The target is an HTH merR-type domain-containing protein from Turicimonas, possibly just one domain of it.

Target sequence: MKIGELAKITGCQVGTIRFYETSGLLPAAPRTQGNYRVYGEEHKKALQFILHCRALDLSIDEVKELINLKSAQASDARKAHSIIENHILEINKKITQLESLKSELEFLAHKCGHDHREEKGETCCLIEALHQ

Starting minibinder: QFLFNINRRNLRPLLRNPPFLEYLAREFMRMSDDEGEAFFLELFSVLEGGDEDDEDGDDDDDDDDDYDELTAIYQYFMRVRRRRRRRQ

Predicted starting complex, target first:
Amino acid sequence: MKIGELAKITGCQVGTIRFYETSGLLPAAPRTQGNYRVYGEEHKKALQFILHCRALDLSIDEVKELINLKSAQASDARKAHSIIENHILEINKKITQLESLKSELEFLAHKCGHDHREEKGETCCLIEALHQ
Amino acid sequence: QFLFNINRRNLRPLLRNPPFLEYLAREFMRMSDDEGEAFFLELFSVLEGGDEDDEDGDDDDDDDDDYDELTAIYQYFMRVRRRRRRRQ
Repeated sequence: MKIGELAKITGCQVGTIRFYETSGLLPAAPRTQGNYRVYGEEHKKALQFILHCRALDLSIDEVKELINLKSAQASDARKAHSIIENHILEINKKITQLESLKSELEFLAHKCGHDHREEKGETCCLIEALHQ
Repeated sequence: QFLFNINRRNLRPLLRNPPFLEYLAREFMRMSDDEGEAFFLELFSVLEGGDEDDEDGDDDDDDDDDYDELTAIYQYFMRVRRRRRRRQ
């Protein structure tokens, strides 16, 4: 199939498919007499795997490590588990950072919602707090 | 941001302009891995651009030469970045 058909079937943009081929995630497609690339069922399956991993926020390098692993080999199974476990740790760090950011915003919003403004002609306390 | 004024028509001559390629190489070396990936994903998306009225399937394949040029640039930048990181 041509790249346009692969893009429609997978919901992936042509430019993204070409980038994955360029970056080594997707196997290179052979060219025909018309000098266009022909994609087969193996490319579709590989692309679906790549898209699944990317939807889980795995990096290009992490996907590269996973895509060549063989399920029947115990060493590959251990490597796959290690990659996923390390990624879970990275996700937990991001959750902690976002929770801290959320708490800072809630504190700022509570401070302004808790402080009723008197008739002193003061500026917005939230805006003042952001300047600090 | 850098790419919001670049389209398929003006990108092609820039990719063949040595001063522009030197500028891109310097910017790429300052990017994090995630920023560099996003940057090239955007460049590949710009090459996909064009008239969308005839997106009935397989017409996109005729533009492989443009993608091959961008591929060569990306692979060269990746080799240079990998070499510099080994020295550090």

Every structure and outcome here reflects a computer prediction of the interface, not a lab measurement.

## Round 1

Relative to the starting design, E37→M is predicted to weaken the association. The binder's E37, in helix 3, lies against target I60, and with methionine no reliable pose emerges. A greasy side chain looks reasonable beside isoleucine, so the result suggests this spot prefers something polar. The starting design remains the working design.

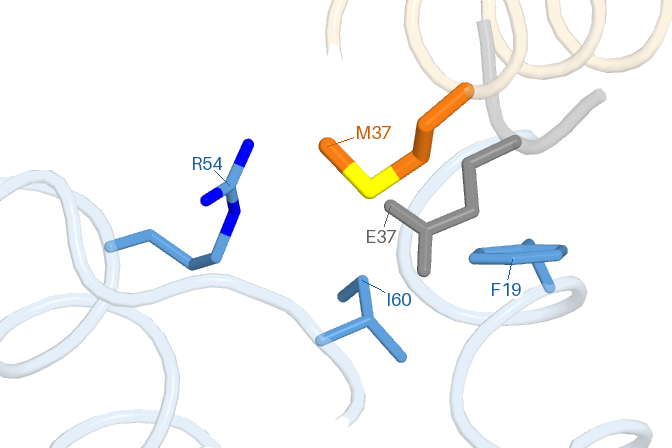
E37→M near target F19, R54 and I60, with the old side chain gray, the new one orange and target residues blue. The close-ups each come from a single predicted structure, whose polar contacts are dashed; only those that persist from model to model count as bonds in the text.

## Round 2

For L41→W/D58→E, the predicted binding outlook is negative. The binder's L41 sits on target T16 and F19, and its loop residue D58 touches target K2. The variant has no trustworthy placement and is dropped. Tryptophan may be too bulky, though the two changes can't be separated.

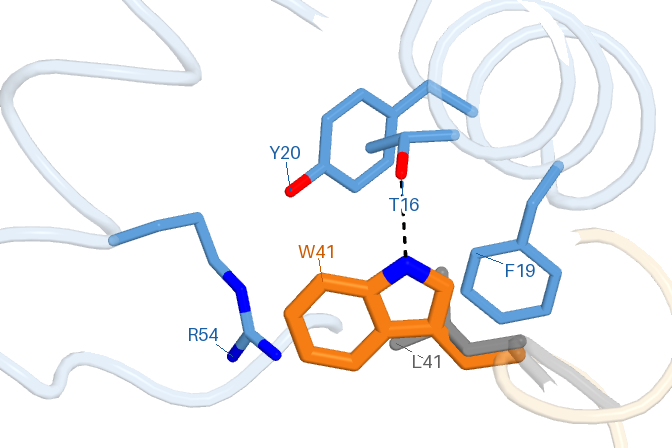
L41→W with target T16, F19, Y20 and R54.

## Round 3

As far as predicted binding goes, D56→E/D61→E is about neutral. Binder position 56, in a loop, makes no lasting contact either way, while position 61, in helix 4, trades packing on target Y36 for a graze of N35. Both seem peripheral, and neither change is kept.

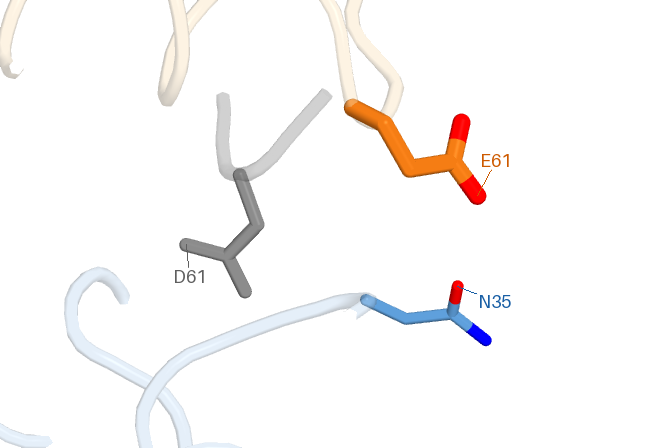
D61→E near target N35, with the old binder overlaid on the new pose.

## Round 4

In silico, the Y74→S variant's affinity falls below the working design's. The binder's Y74, in helix 4, covers target F19, T22 and S23. Serine probably leaves that surface exposed, and the pose becomes uncertain. Tyrosine stays.

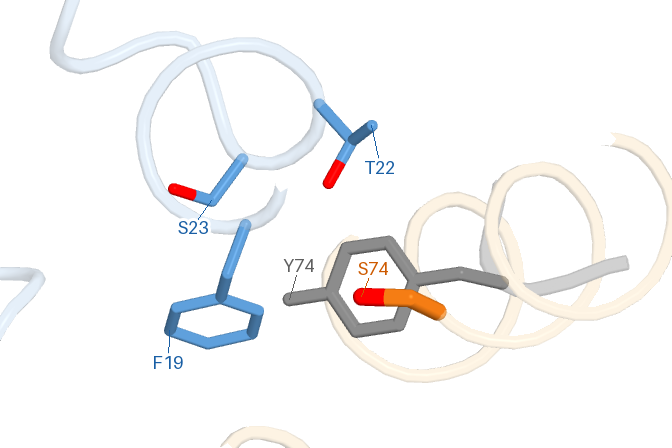
Y74→S with target F19, T22 and S23.

## Round 5

Swapping in D56→W/D68→Y is expected to leave binding about as strong. Binder position 68 gives up salt bridges to target R18, R31 and R37 to pack on T22, while the previously idle position 56 gains packing and a backbone hydrogen bond with target K2.

The pose also shifts. Binder D34 pairs with target K94, E37 gains contacts with S59 and the I60 backbone, and D33 moves away from the like-charged target D61. However, binder F40 leaves F19 and L41 leaves T16. Gains and losses may cancel, and the pair isn't kept.

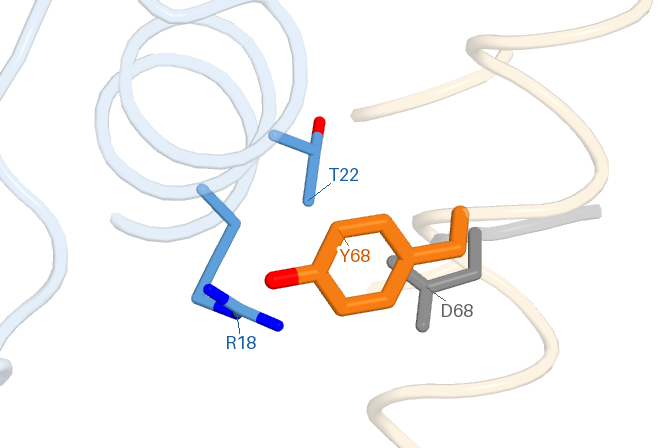
D68→Y near target R18 and T22, with the old binder overlaid on the new pose.

## Round 6

Compared with the working design, D60→E/Q75→L weakens the predicted association. Binder D60 only brushes target I3 and G4, and Q75 only brushes T22. Such light contacts don't explain why the variant loses a dependable pose. It is set aside.

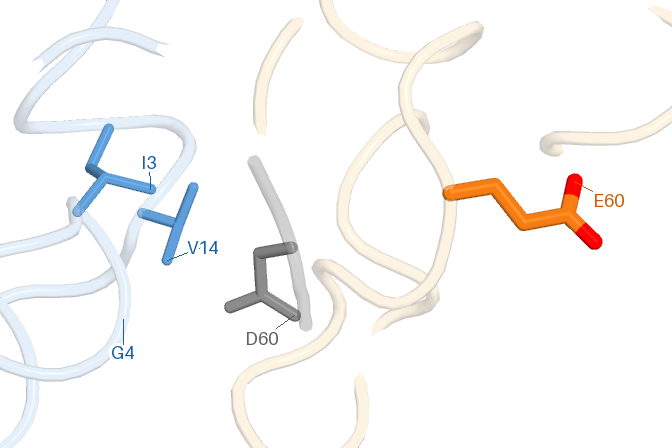
D60→E near target I3, G4 and V14, with the variant overlaid on the earlier pose.

## Round 7

The computed outlook for E55→T/Y74→W is unfavorable. The binder's loop residue E55 hardly reaches target K8, so suspicion falls on replacing Y74 over target F19, T22 and S23. No clear pose forms, hinting that a larger ring can't stand in for tyrosine, though this pair doesn't prove it. Both are dropped.

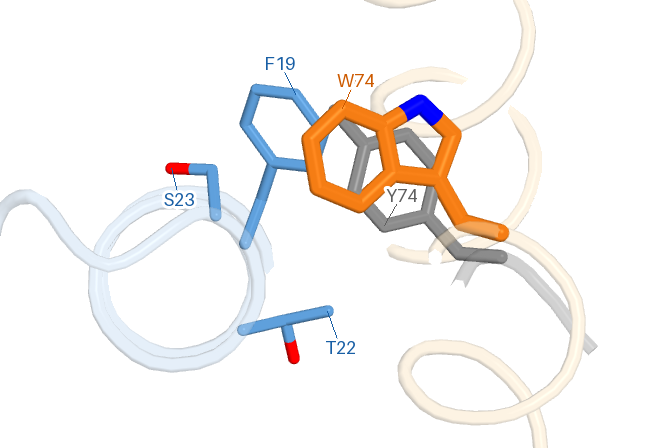
Y74→W near target F19, T22 and S23, with the variant overlaid on the earlier pose.

## Round 8

For binding the target, F40→M/Y74→A is predicted to be detrimental. Both original binder rings rest on target F19, and without them the placement is unreliable. Serine at 74 was already costly alone, so this says little about methionine at 40. The rings stay.

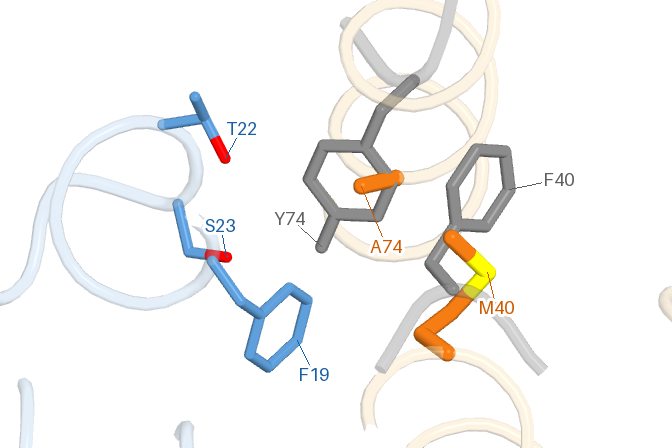
F40→M/Y74→A with target F19, T22 and S23.

## Round 9

The modelled affinity of D58→Q/T71→S improves on the working design's. Binder position 58 loses its charge and its contact with target K2. In helix 4, serine at 71 keeps threonine's hydrogen bond and packing with target T22, so the methyl group appears dispensable. These contacts don't account for the gain, but both changes carry forward.

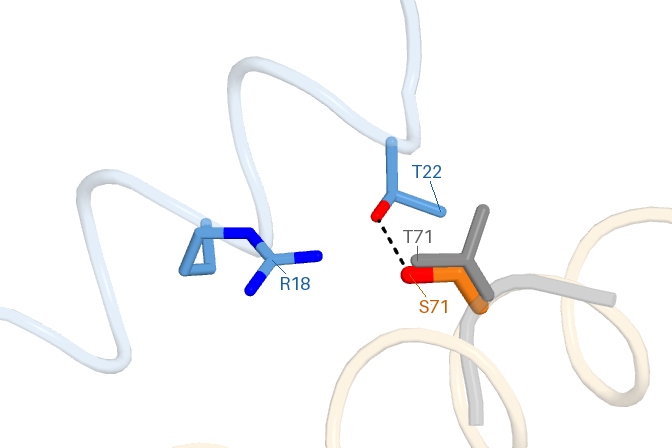
T71→S with target R18 and T22.

## Round 10

Putting in E37→Q/E48→F should, by prediction, give an equally good binder. In the working design, binder E37 forms a salt bridge with target R54. Glutamine loses it, but keeps I60 and adds F19. Binder position 48 exchanges packing on target Q13 and V14, plus hydrogen bonds to the V14 and G15 backbone, for packing on G15 and R18.

Meanwhile, binder Y67 loses target V14 and G15, and D68 loses R18. New packing plausibly offsets what is lost, and the pair isn't adopted.

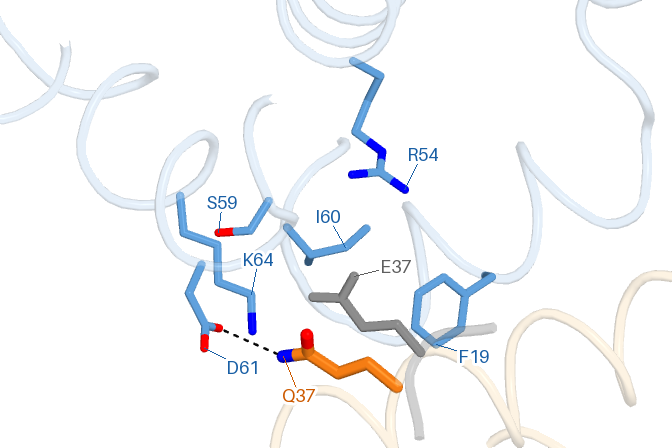
E37→Q with target F19, R54, S59, I60, D61 and K64.

## Round 11

Against the working design, F40→E/F44→A greatly weakens the predicted association. Binder F40 leans on target F19, while F44 spans G15, R18, F19 and T22. Putting a charge beside F19 and removing the neighboring ring likely dismantles the hydrophobic center of the interface. No credible pose remains, and both phenylalanines stay.

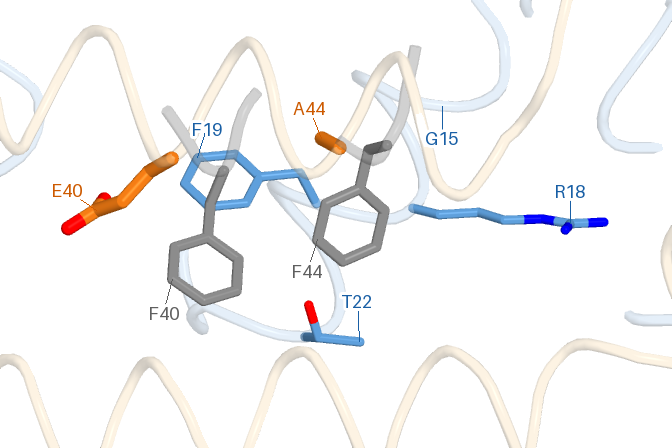
F40→E/F44→A with target G15, R18, F19 and T22.

## Round 12

S45→N has a positive predicted binding outlook. The binder's serine, in helix 3, scarcely touches target Q13. Asparagine packs on G15 and hydrogen-bonds to T16, including its backbone. The longer amide seems well suited to the start of this target helix, where backbone groups lack their usual partners. This lone change joins the working design.

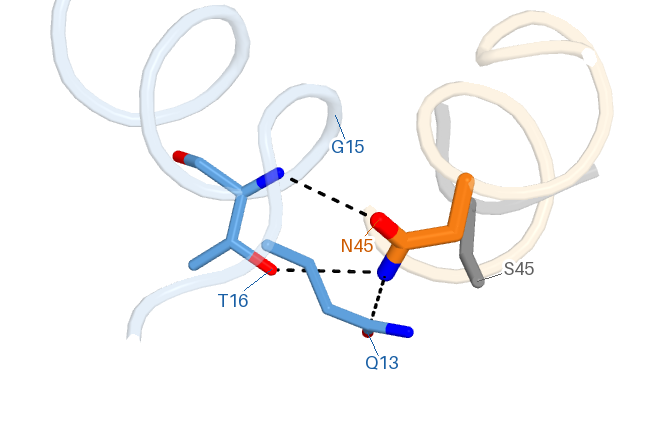
S45→N with target Q13, G15 and T16.

## Round 13

In terms of computed binding, D34→R/L41→Q is beneficial. Binder D34 had no steady partner, whereas arginine forms a salt bridge with target D57, hydrogen-bonds to its backbone and packs on D57 and S59, despite the positive R54 and K94 nearby. Binder Q41 keeps leucine's packing on target T16 and F19 and adds a hydrogen bond to T16.

Binder D68 loses target R31 and Q75 loses its packing on T22. Either change could drive the net gain, and both are kept.

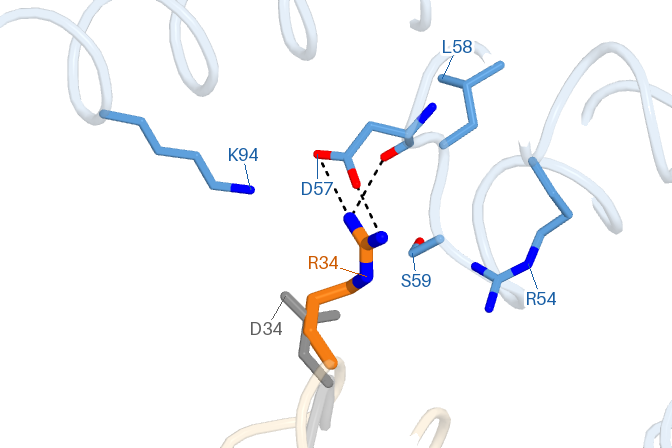
D34→R with target R54, D57, L58, S59 and K94.

## Round 14

In silico, affinity declines with R34→N/D64→Y. Binder N34 only skims target D57 and S59, losing arginine's salt bridge and hydrogen bond. Binder D64 had paired with target R18 and R31, but tyrosine finds no stable contact. Losing charge pairs at both sites is the likely cost, so neither change stays.

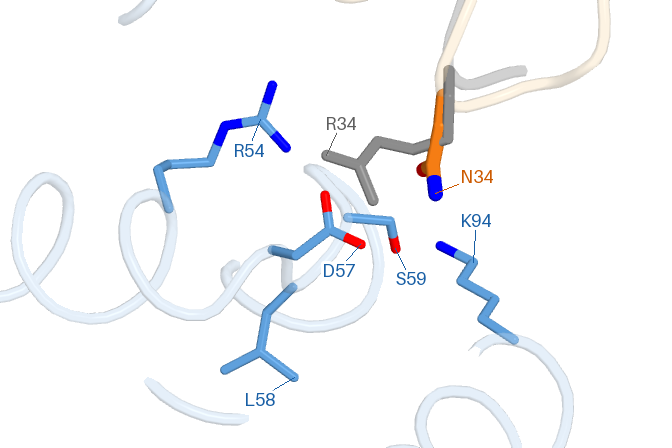
R34→N with target R54, D57, L58, S59 and K94.

## Round 15

Swapping in D64→E/Y67→F leaves predicted binding about where it was. Binder E64 still pairs with target R18, and takes R37 in place of R31. Binder F67 packs on R18 as tyrosine did, suggesting the hydroxyl matters little. The working design stands.

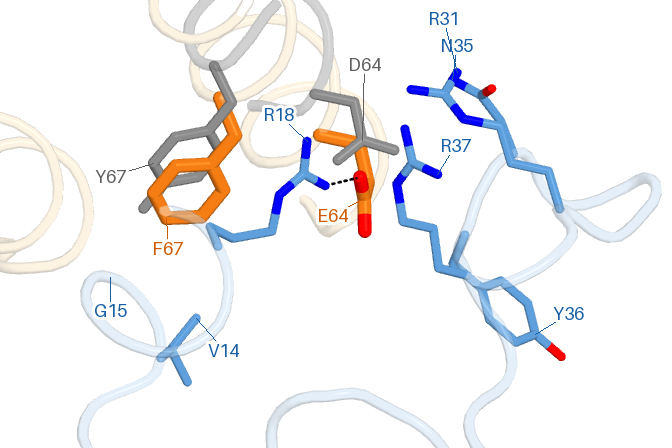
D64→E/Y67→F with target V14, G15, R18, R31, N35, Y36 and R37.

## Round 16

Relative to the working design, V46→M/Q75→H strengthens the predicted association. Binder position 46 has no steady target contact before or after. At 75, glutamine's faint touch on target T22 becomes histidine packing and a hydrogen bond to the T22 backbone.

Binder Y67 also gains target V14, and D68 recovers its R31 salt bridge while D64 stops packing there. Histidine is the more obvious contributor, but it isn't tested alone. Both changes carry forward.

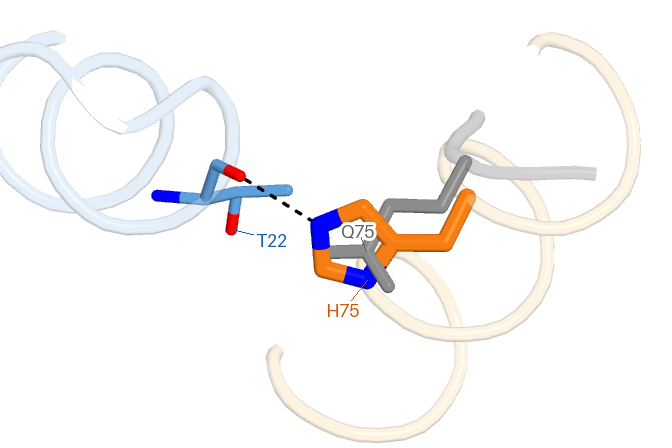
Q75→H with target T22.

## Round 17

The predicted outlook for D61→E/D64→E is roughly neutral. Binder E61 moves from grazing target N35 to packing on it. Binder E64 retains the salt bridges to target R18, R31 and R37 and adds packing on R31. Charge seems to matter more than length at 64, and the pair isn't kept.

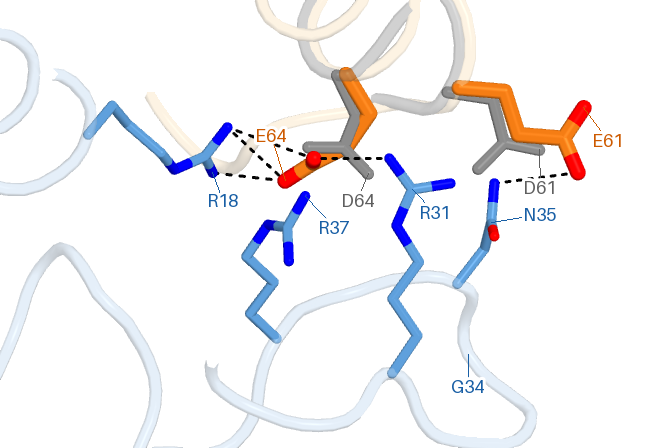
D61→E/D64→E with target R18, R31, G34, N35 and R37.

## What the predictions favor

The best design comes from round 16 and carries D34→R/L41→Q/S45→N/V46→M/D58→Q/T71→S/Q75→H. It has a confidently modelled interface and is predicted to bind far better than the starting design.

Final sequence: QFLFNINRRNLRPLLRNPPFLEYLAREFMRMSDREGEAFFQELFNMLEGGDEDDEDGQDDDDDDDDYDELSAIYHYFMRVRRRRRRRQ

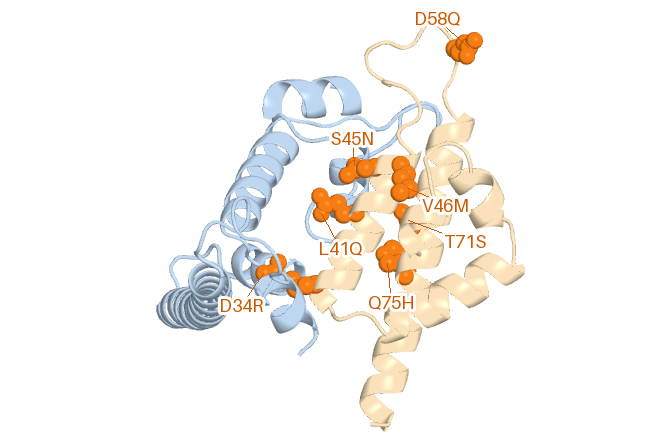
The final complex, with the target pale blue, the binder pale orange and side chains that differ from the start as orange spheres.

The predictions favor an aromatic center, with binder F40, F44 and Y74 around target F19 and T22, and a ring at 67 against target R18.

Around that center, they favor polar side chains with specific partners: binder N45 and Q41 at target T16, S71 and H75 at T22, and R34 at D57. Of these, only N45 shows its benefit in isolation. Binder position 37, beside target R54 and I60, appears to accept glutamate or glutamine. Acids at binder 64 and 68 complement target R18, R31 and R37, although the one at 68 can be traded for other contacts.

Avoid methionine at binder position 37, replacing Y74, and above all removing F40 and F44 together. Tryptophan at 41, leucine at 75 and losing the charges at 34 and 64 are also suspect, though the evidence comes only from paired changes.